The target is a VapC toxin family PIN domain ribonuclease from Thermus.

Target sequence: MTALDTGFFLRLLEGHEGAKAKWQALVEGEEGLVSGLSLVELLRLGLKGALARQDAELLLKAIPAVCRVVWPDWGIGERAARLSHGLHLPLVDALILATALSANPLSCQHGSPSSDPADP

Starting nanobody, numbered sequentially along the chain: QVQLQESGGGLVQAGGSLRLSCAASGHTSILKTMGWFRQAPGKEREFVGAIHLNVGYTSYADSVKDRFTISRDNAKNTVYLEMNNLKPEDTAVYYCAAARESLIGILEPEDFDYWGQGTQVTVSS

Predicted structure:
Amino acid sequence: MTALDTGFFLRLLEGHEGAKAKWQALVEGEEGLVSGLSLVELLRLGLKGALARQDAELLLKAIPAVCRVVWPDWGIGERAARLSHGLHLPLVDALILATALSANPLSCQHGSPSSDPADP
Amino acid sequence: QVQLQESGGGLVQAGGSLRLSCAASGHTSILKTMGWFRQAPGKEREFVGAIHLNVGYTSYADSVKDRFTISRDNAKNTVYLEMNNLKPEDTAVYYCAAARESLIGILEPEDFDYWGQGTQVTVSS
């Protein structure tokens, strides 16, 4: 199972070959995990005009159709607070990381969260 | 600067299947969405379906949903329309279209920047 952050989807929209290859593998049945907070970030980017609205709408429909979307609960929130403090991560990045770790603690060591996912 | 060429049209009996192809050539790196429209005699062009070339997200008109499948082969710059369980009302000229924008949902002809010349599909009973 692969955890995917907001930056991955921005690269996918731009047609980066590595992102397209990973996405195709997920479409073909590999398991992917996305924090619901990444959907919130993508929506906000579209509302601010930093991302074309059609691109944001596309991702908001495509991601839940291909990936498992996990929303933080209190347990994830508590873990995120400790990660944010201990690793000096922005809180949103810590929430995304904690969400990934809670869904699959054995395999969610792969990526650091994007430190500034709001920036395209 | 972008050219689209459809192929695979023909005559088929009701209940049969056909696969249309649309090959894109020229400056294809600017394209984000490709799709299919059809036009029966005396009618306006109607949307059939579309696919996002980078994400693979597909949209279909209700009349063809579950019978038609759109797929892409980005290495060949080609989009396919696989038509199954064809009905006489599917008889039309089928047009390939392409856009530089990401498009989703039920689309209109004016949303697209480039057009093929069309290929005839005839479904007989």
């Amino acid at each position: 199972m692969t955890a995917l952050d907001t930056g991955f989807f921005l690269r996918l929209l731009e047609g980066h070959e590595g992102a397209k290859a990973k996405w195709q593998a997920l479409v073909e049945g590999e398991e992917g995990l996305v924090s619901g907070l990444s959907l919130v970030e993508l929506l906000r980017l579209g509302l601010k005009g930093a991302l074309a609205r059609q691109d944001a709408e596309l991702l908001l429909k495509a991601i839940p159709a291909v990936c498992r979307v996990v929303w933080p609960d209190w347990g994830i929130g508590e873990r995120a607070a400790r990660l944010s403090h201990g690793l000096h991560l922005p809180l949103v990045d810590a929430l995304i990381l904690a969400t990934a770790l809670s869904a699959n603690p054995l395999s969610c060591q792969h990526g650091s969260p994007s430190s500034d996912p709001a920036d395209p | 600067q972008v050219q689209l060429q459809e192929s695979g049209g023909g005559l088929v009996q009701a209940g049969g299947s056909l696969r249309l192809s649309c090959a894109a050539s020229g400056h294809t790196s600017i394209l984000k969405t490709m799709g299919w429209f059809r036009q029966a005699p005396g009618k306006e062009r109607e949307f059939v379906g579309a696919i996002h070339l980078n994400v693979g997200y597909t949209s279909y008109a209700d009349s063809v949903k579950d019978r038609f499948t759109i797929s892409r082969d980005n290495a060949k710059n080609t989009v396919y329309l696989e038509m199954n369980n064809l009905k006489p009302e599917d008889t039309a000229v089928y047009y390939c279209a392409a856009a530089r924008e990401s498009l989703i949902g039920i689309l209109e002809p004016e949303d697209f920047d480039y057009w093929g010349q069309g290929t005839q599909v005839t479904v007989s009973s």

All structures and binding outcomes here are computed predictions, with no experimental measurements behind them.

## Variant 1: CDR2

The first substitution is binder Asn54 to Arg. Asn54 hydrogen-bonds to the backbone of target Leu13 and rests against Lys20. The variant is predicted to associate far less readily than the parent, meaning the best design so far. No reliable pose emerges, perhaps because arginine brings a positive charge near target Lys20.

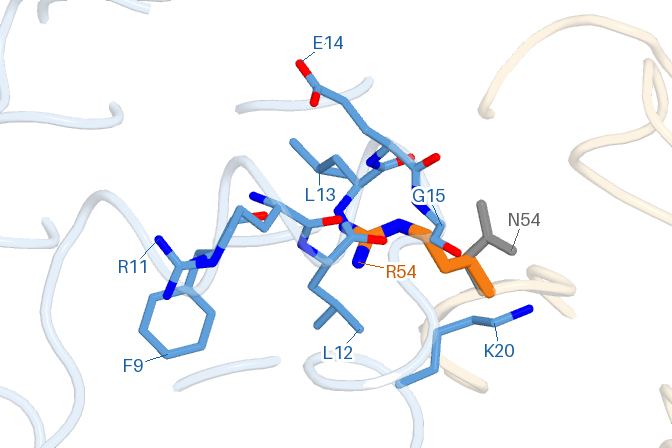
Asn54 (gray) to Arg (orange), with target residues including Leu13 and Lys20 in blue. Only one of the repeated predictions is pictured each time, with dashes for its possible hydrogen bonds; the text follows the consensus of the predictions, so the two can differ.

## Variant 2: CDR1 and CDR2

Binder Lys32 to Asp comes with Tyr57 to Leu. Lys32 forms a salt bridge with target Asp55, while Tyr57 lies against target Leu58, Lys61 and Ala62. Adding the pair should make binding much weaker. The complex is uncertain, and either charge repulsion or the missing ring could be responsible.

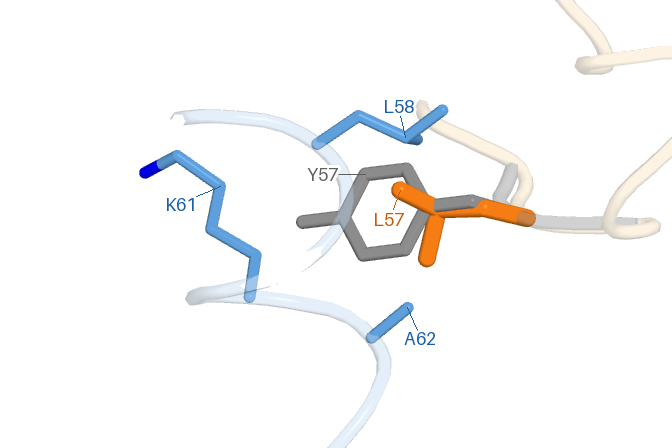
Tyr57 to Leu, with target Leu58, Lys61 and Ala62.

## Variant 3: CDR3

Binder Ser102 to Leu replaces a residue that hydrogen-bonds to target Asp55. Our model estimates that this greatly diminishes binding. It finds no dependable pose, plausibly because leucine adds bulk and cannot make that bond.

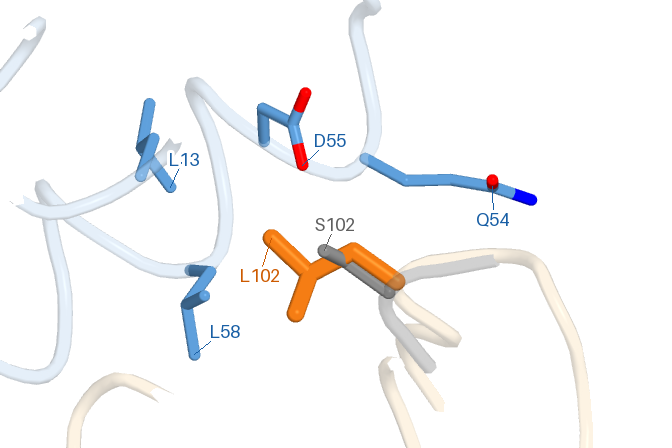
Ser102 to Leu, with target Gln54, Asp55 and Leu58.

## Variant 4: CDR3

Binder Ser102 to Thr changes the same partner of target Asp55. According to the prediction, the binder becomes better at holding the target. Threonine keeps the hydrogen bond and adds packing against target Gln54, Asp55 and Leu58, probably through its extra methyl group. This variant becomes the parent.

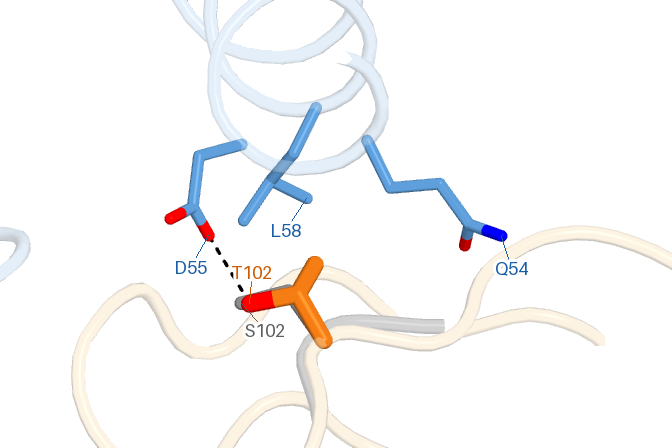
Ser102 to Thr, with target Gln54, Asp55 and Leu58.

## Variant 5: CDR1 and CDR2

Binder Lys32 to Gly and Tyr57 to Asn shorten two side chains, which in the starting design meet target Asp55 and the Leu58, Lys61 and Ala62 patch, respectively. Together they are a major predicted setback for binding. No trustworthy pose results, and the two effects cannot be separated.

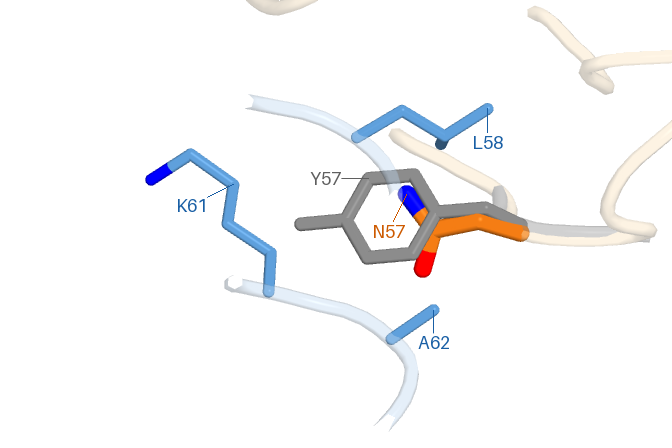
Tyr57 to Asn, with target Leu58, Lys61 and Ala62.

## Variant 6: CDR3

Binder Thr102 to Gln is paired with Leu103 to Asp. Thr102 bonds to target Asp55 and touches Gln54 and Leu58, whereas Leu103 only grazes Gln54. Against the parent, computed binding is far weaker, with no settled pose. Glutamine may be too long, or the new aspartate may be repelled by target Asp55.

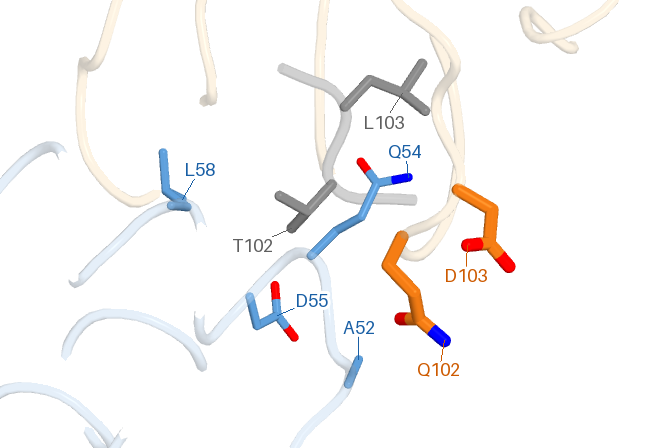
Thr102 to Gln and Leu103 to Asp, with target Gln54, Asp55 and Leu58.

## Variant 7: CDR2

Binder Asn54 to Asp alters the residue beside target Leu13 and Lys20. This variant is expected to associate much less readily than the parent. Its pose is unreliable, despite the lysine nearby. Aspartate cannot donate a hydrogen bond to the target backbone, and its charge may be costly to bury.

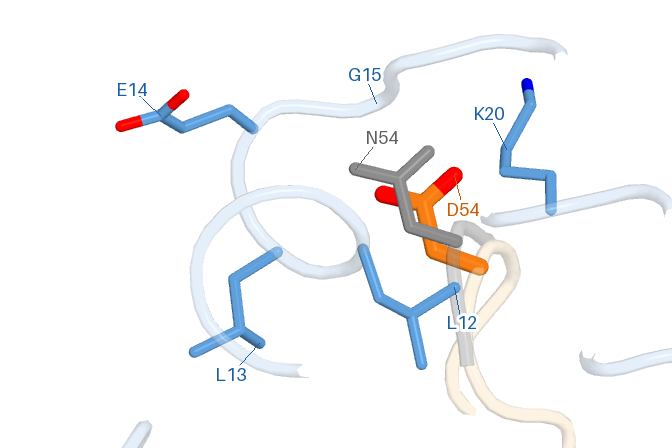
Asn54 to Asp, with target Leu13, Gly15 and Lys20.

## Variant 8: CDR2 and CDR3

Binder Asn54 to Phe accompanies Ile106 to Glu. Asn54 contacts target Leu13 and Lys20, while Ile106 has no consistent target contact. Adding both should make binding tighter, and both carry forward.

Phe54 gives up the hydrogen bond but lies against target Leu13, Gly15 and Lys20, and Glu106 makes no lasting contact. The ring is the likelier contributor, though neither substitution is tested alone. The site seems to accept a neutral side chain more readily than either charge.

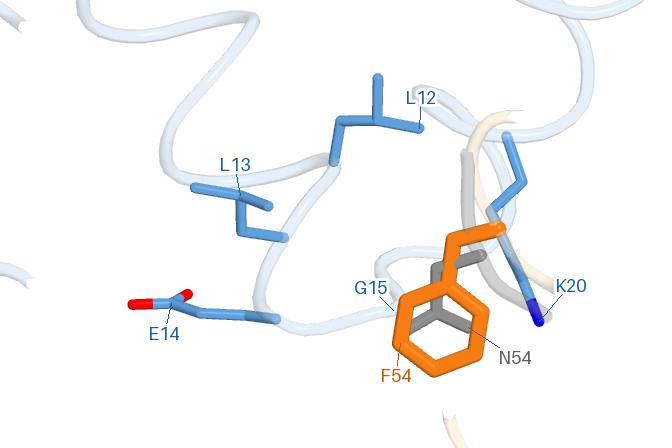
Asn54 to Phe, with target Leu13, Gly15 and Lys20.

## Variant 9: CDR3

Binder Thr102 to Ser removes a methyl group from the residue facing target Gln54, Asp55 and Leu58. Our model estimates a sharp drop in binding. The hydrogen bond to Asp55 survives but the packing disappears, suggesting that the hydroxyl alone is not enough.

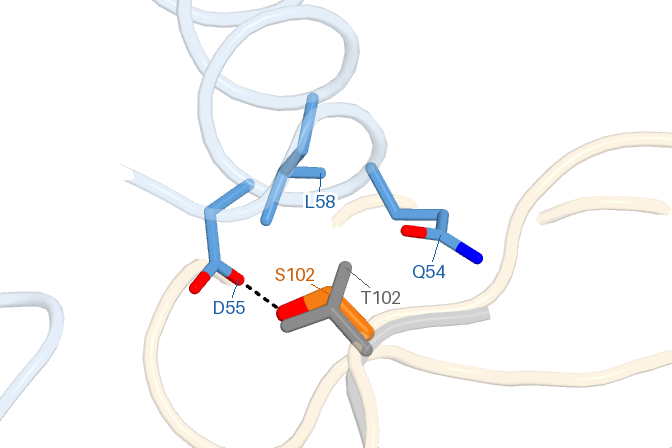
Thr102 to Ser, with target Gln54, Asp55 and Leu58.

## Variant 10: CDR2 and CDR3

Binder Tyr57 to Arg joins Thr102 to Ser. Both original residues touch target Leu58, with Tyr57 also reaching Lys61 and Ala62, and Thr102 reaching Gln54 and Asp55. The prediction makes this binder far worse at holding the target. Serine alone is already costly, but here the pose also becomes uncertain, possibly because arginine sits poorly beside target Lys61.

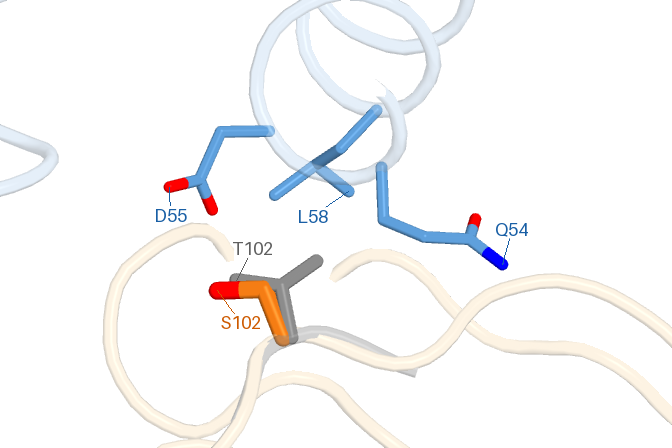
Thr102 to Ser, with target Gln54, Asp55 and Leu58.

## Variant 11: CDR2

Binder His52 to Val replaces a ring that rests on target Leu58. Introduced into this binder, it is a large predicted setback. No credible pose remains. Valine may be too short to reach Leu58, although one contact hardly explains so large a loss.

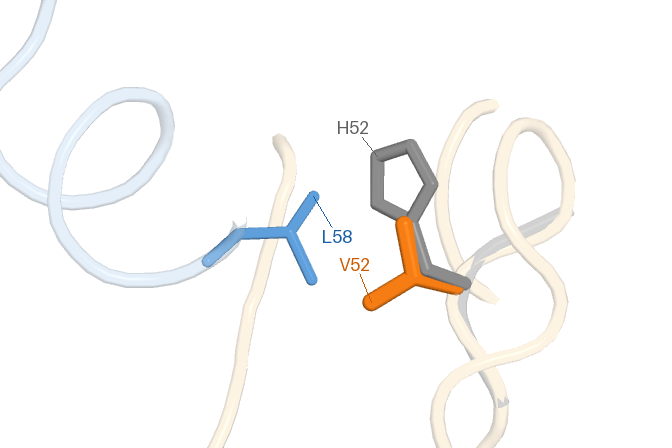
His52 to Val, with target Leu58.

## Variant 12: CDR2

Binder Gly56 to Leu adds a side chain where there is no steady target contact. Compared with the parent, predicted binding is stronger, and the substitution is kept.

Leu56 settles against Gln24 and Val27 on a target helix, and neighboring binder Val55 gains contact with target Leu59. The added nonpolar packing apparently outweighs a lost hydrogen bond between binder Arg72 and target Gln24.

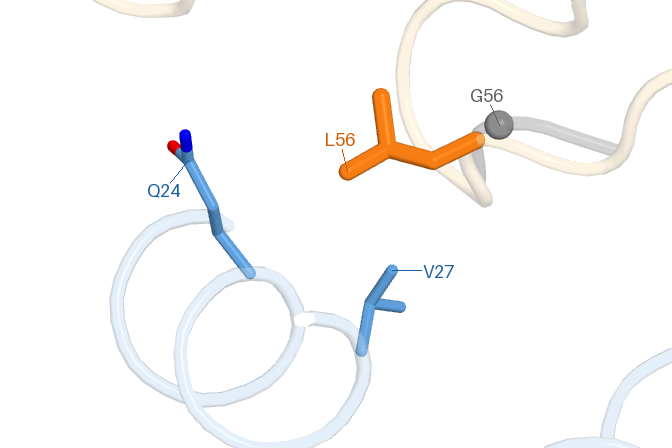
Gly56 to Leu, with target Gln24 and Val27.

## Variant 13: CDR3

Binder Ile104 to Val trims a side chain lying against target Glu57, Leu58 and Lys61. The variant is predicted to associate about as readily as the parent, which stays in place. Valine keeps Leu58 and Lys61 and exchanges Glu57 for Gln54, probably an even trade.

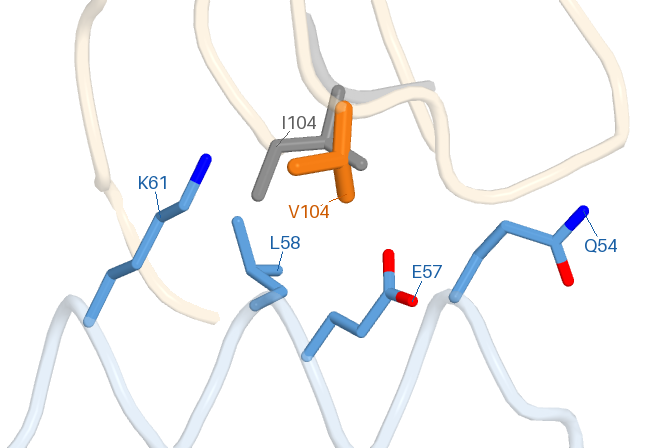
Ile104 to Val, with target Gln54, Glu57, Leu58 and Lys61.

## Variant 14: CDR3

Binder Thr102 to Val puts a methyl in place of the hydroxyl at the contact with target Gln54, Asp55 and Leu58. This should make binding far weaker. Valine still touches Gln54 and Leu58 but loses Asp55. Taken with the serine result, this suggests that the position needs both the hydrogen bond and the packing.

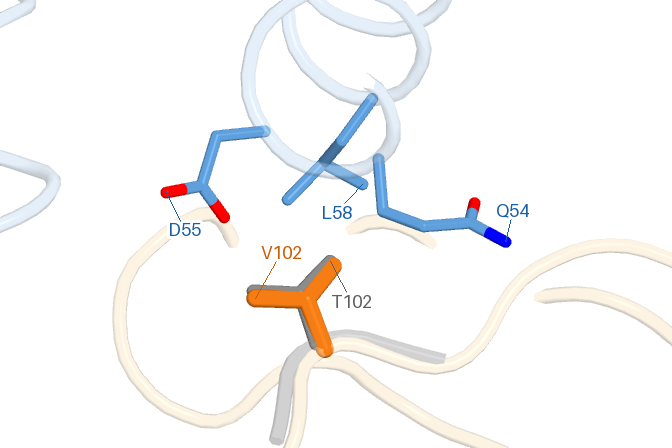
Thr102 to Val, with target Gln54, Asp55 and Leu58.

## Variant 15: CDR3

Binder Ile104 to Tyr enlarges the residue touching target Glu57, Leu58 and Lys61. Our model estimates little change in binding, and Ile104 is retained.

Tyrosine hydrogen-bonds to Glu57 and keeps the other two contacts. Losses elsewhere may cancel that gain: binder Val55 stops packing against target Leu12 and Trp23, binder Leu56 leaves target Val27, and binder Arg72 approaches the like charge of target Lys20.

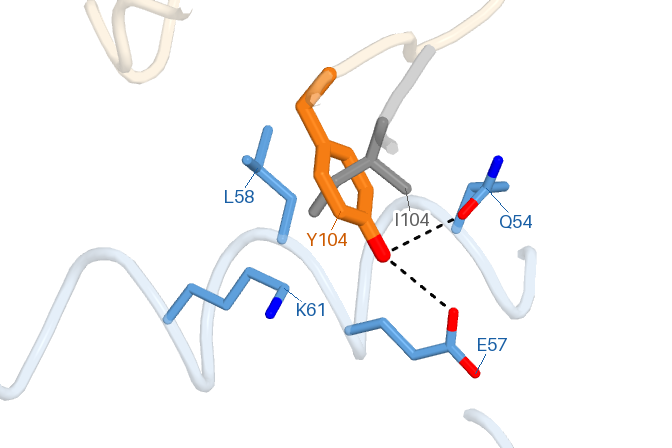
Ile104 to Tyr, with target Glu57, Leu58 and Lys61.

## Variant 16: CDR3

Binder Thr102 to Lys places a positive charge at the contact with target Gln54, Asp55 and Leu58. According to the prediction, the binder holds the target far less well. Lysine forms a salt bridge with Asp55 but loses Gln54 and Leu58, and packing against target Trp23 shifts from binder Val55 to Leu56. Charge pairing seems unable to replace threonine's compact fit.

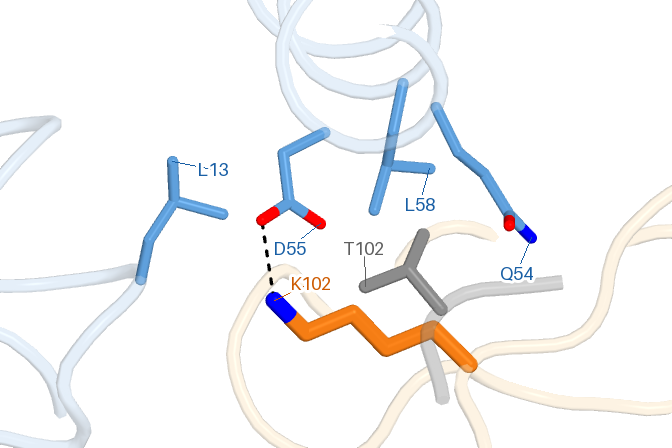
Thr102 to Lys, with target Gln54, Asp55 and Leu58.

## Variant 17: CDR1 and CDR2

Binder Lys32 to Leu is combined with His52 to Leu. In this parent Lys32 only brushes target Leu13, while His52 rests on target Leu58. The pair is a severe predicted setback for binding, leaving no convincing pose. Losing histidine could be enough, given the valine result, but the Lys32 substitution may also contribute.

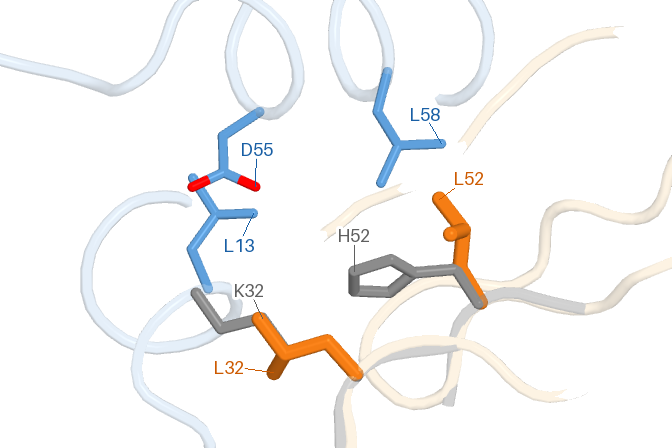
His52 to Leu and Lys32 to Leu, with target Leu13, Asp55 and Leu58.

## The resulting design

Variant 12 is the best design overall, carrying Asn54 to Phe, Gly56 to Leu, Ser102 to Thr and Ile106 to Glu. It is predicted to bind far better than the starting nanobody, and its interface is modelled with confidence.

Final sequence: QVQLQESGGGLVQAGGSLRLSCAASGHTSILKTMGWFRQAPGKEREFVGAIHLFVLYTSYADSVKDRFTISRDNAKNTVYLEMNNLKPEDTAVYYCAAARETLIGELEPEDFDYWGQGTQVTVSS

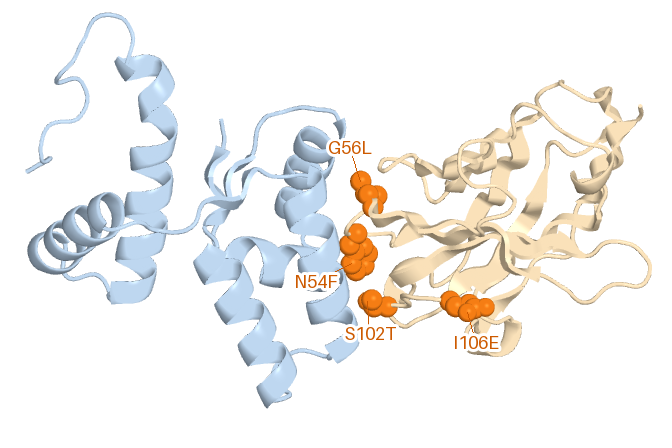
The final complex, with the target in pale blue, the binder in pale orange and the side chains that differ from the start as orange spheres.

## What this target favors

The predictions favor a binder that surrounds target Leu58, here with His52, Val55, Tyr57, Thr102 and Ile104. At binder position 102 they prefer threonine, which is small enough to fit closely while hydrogen-bonding to target Asp55. Binder position 104 is more forgiving, with isoleucine, valine and tyrosine faring about equally.

In CDR2, the predictions favor neutral, largely hydrophobic side chains. Binder Phe54 covers target Gly15 and Lys20, and binder Leu56 reaches target Gln24 and Val27. Between them Val55, never varied, touches target Leu12, Trp23, Leu58 and Leu59 and makes a backbone hydrogen bond to Trp23. Binder framework residue Asn74 adds a hydrogen bond to target Gln24.

The predictions argue against a charge at binder position 54, an aliphatic replacement for His52, and any residue at 102 that gives up either the hydrogen bond or the packing. Keeping binder Lys32 and Tyr57 is the cautious choice, although neither is changed alone and their individual importance remains uncertain.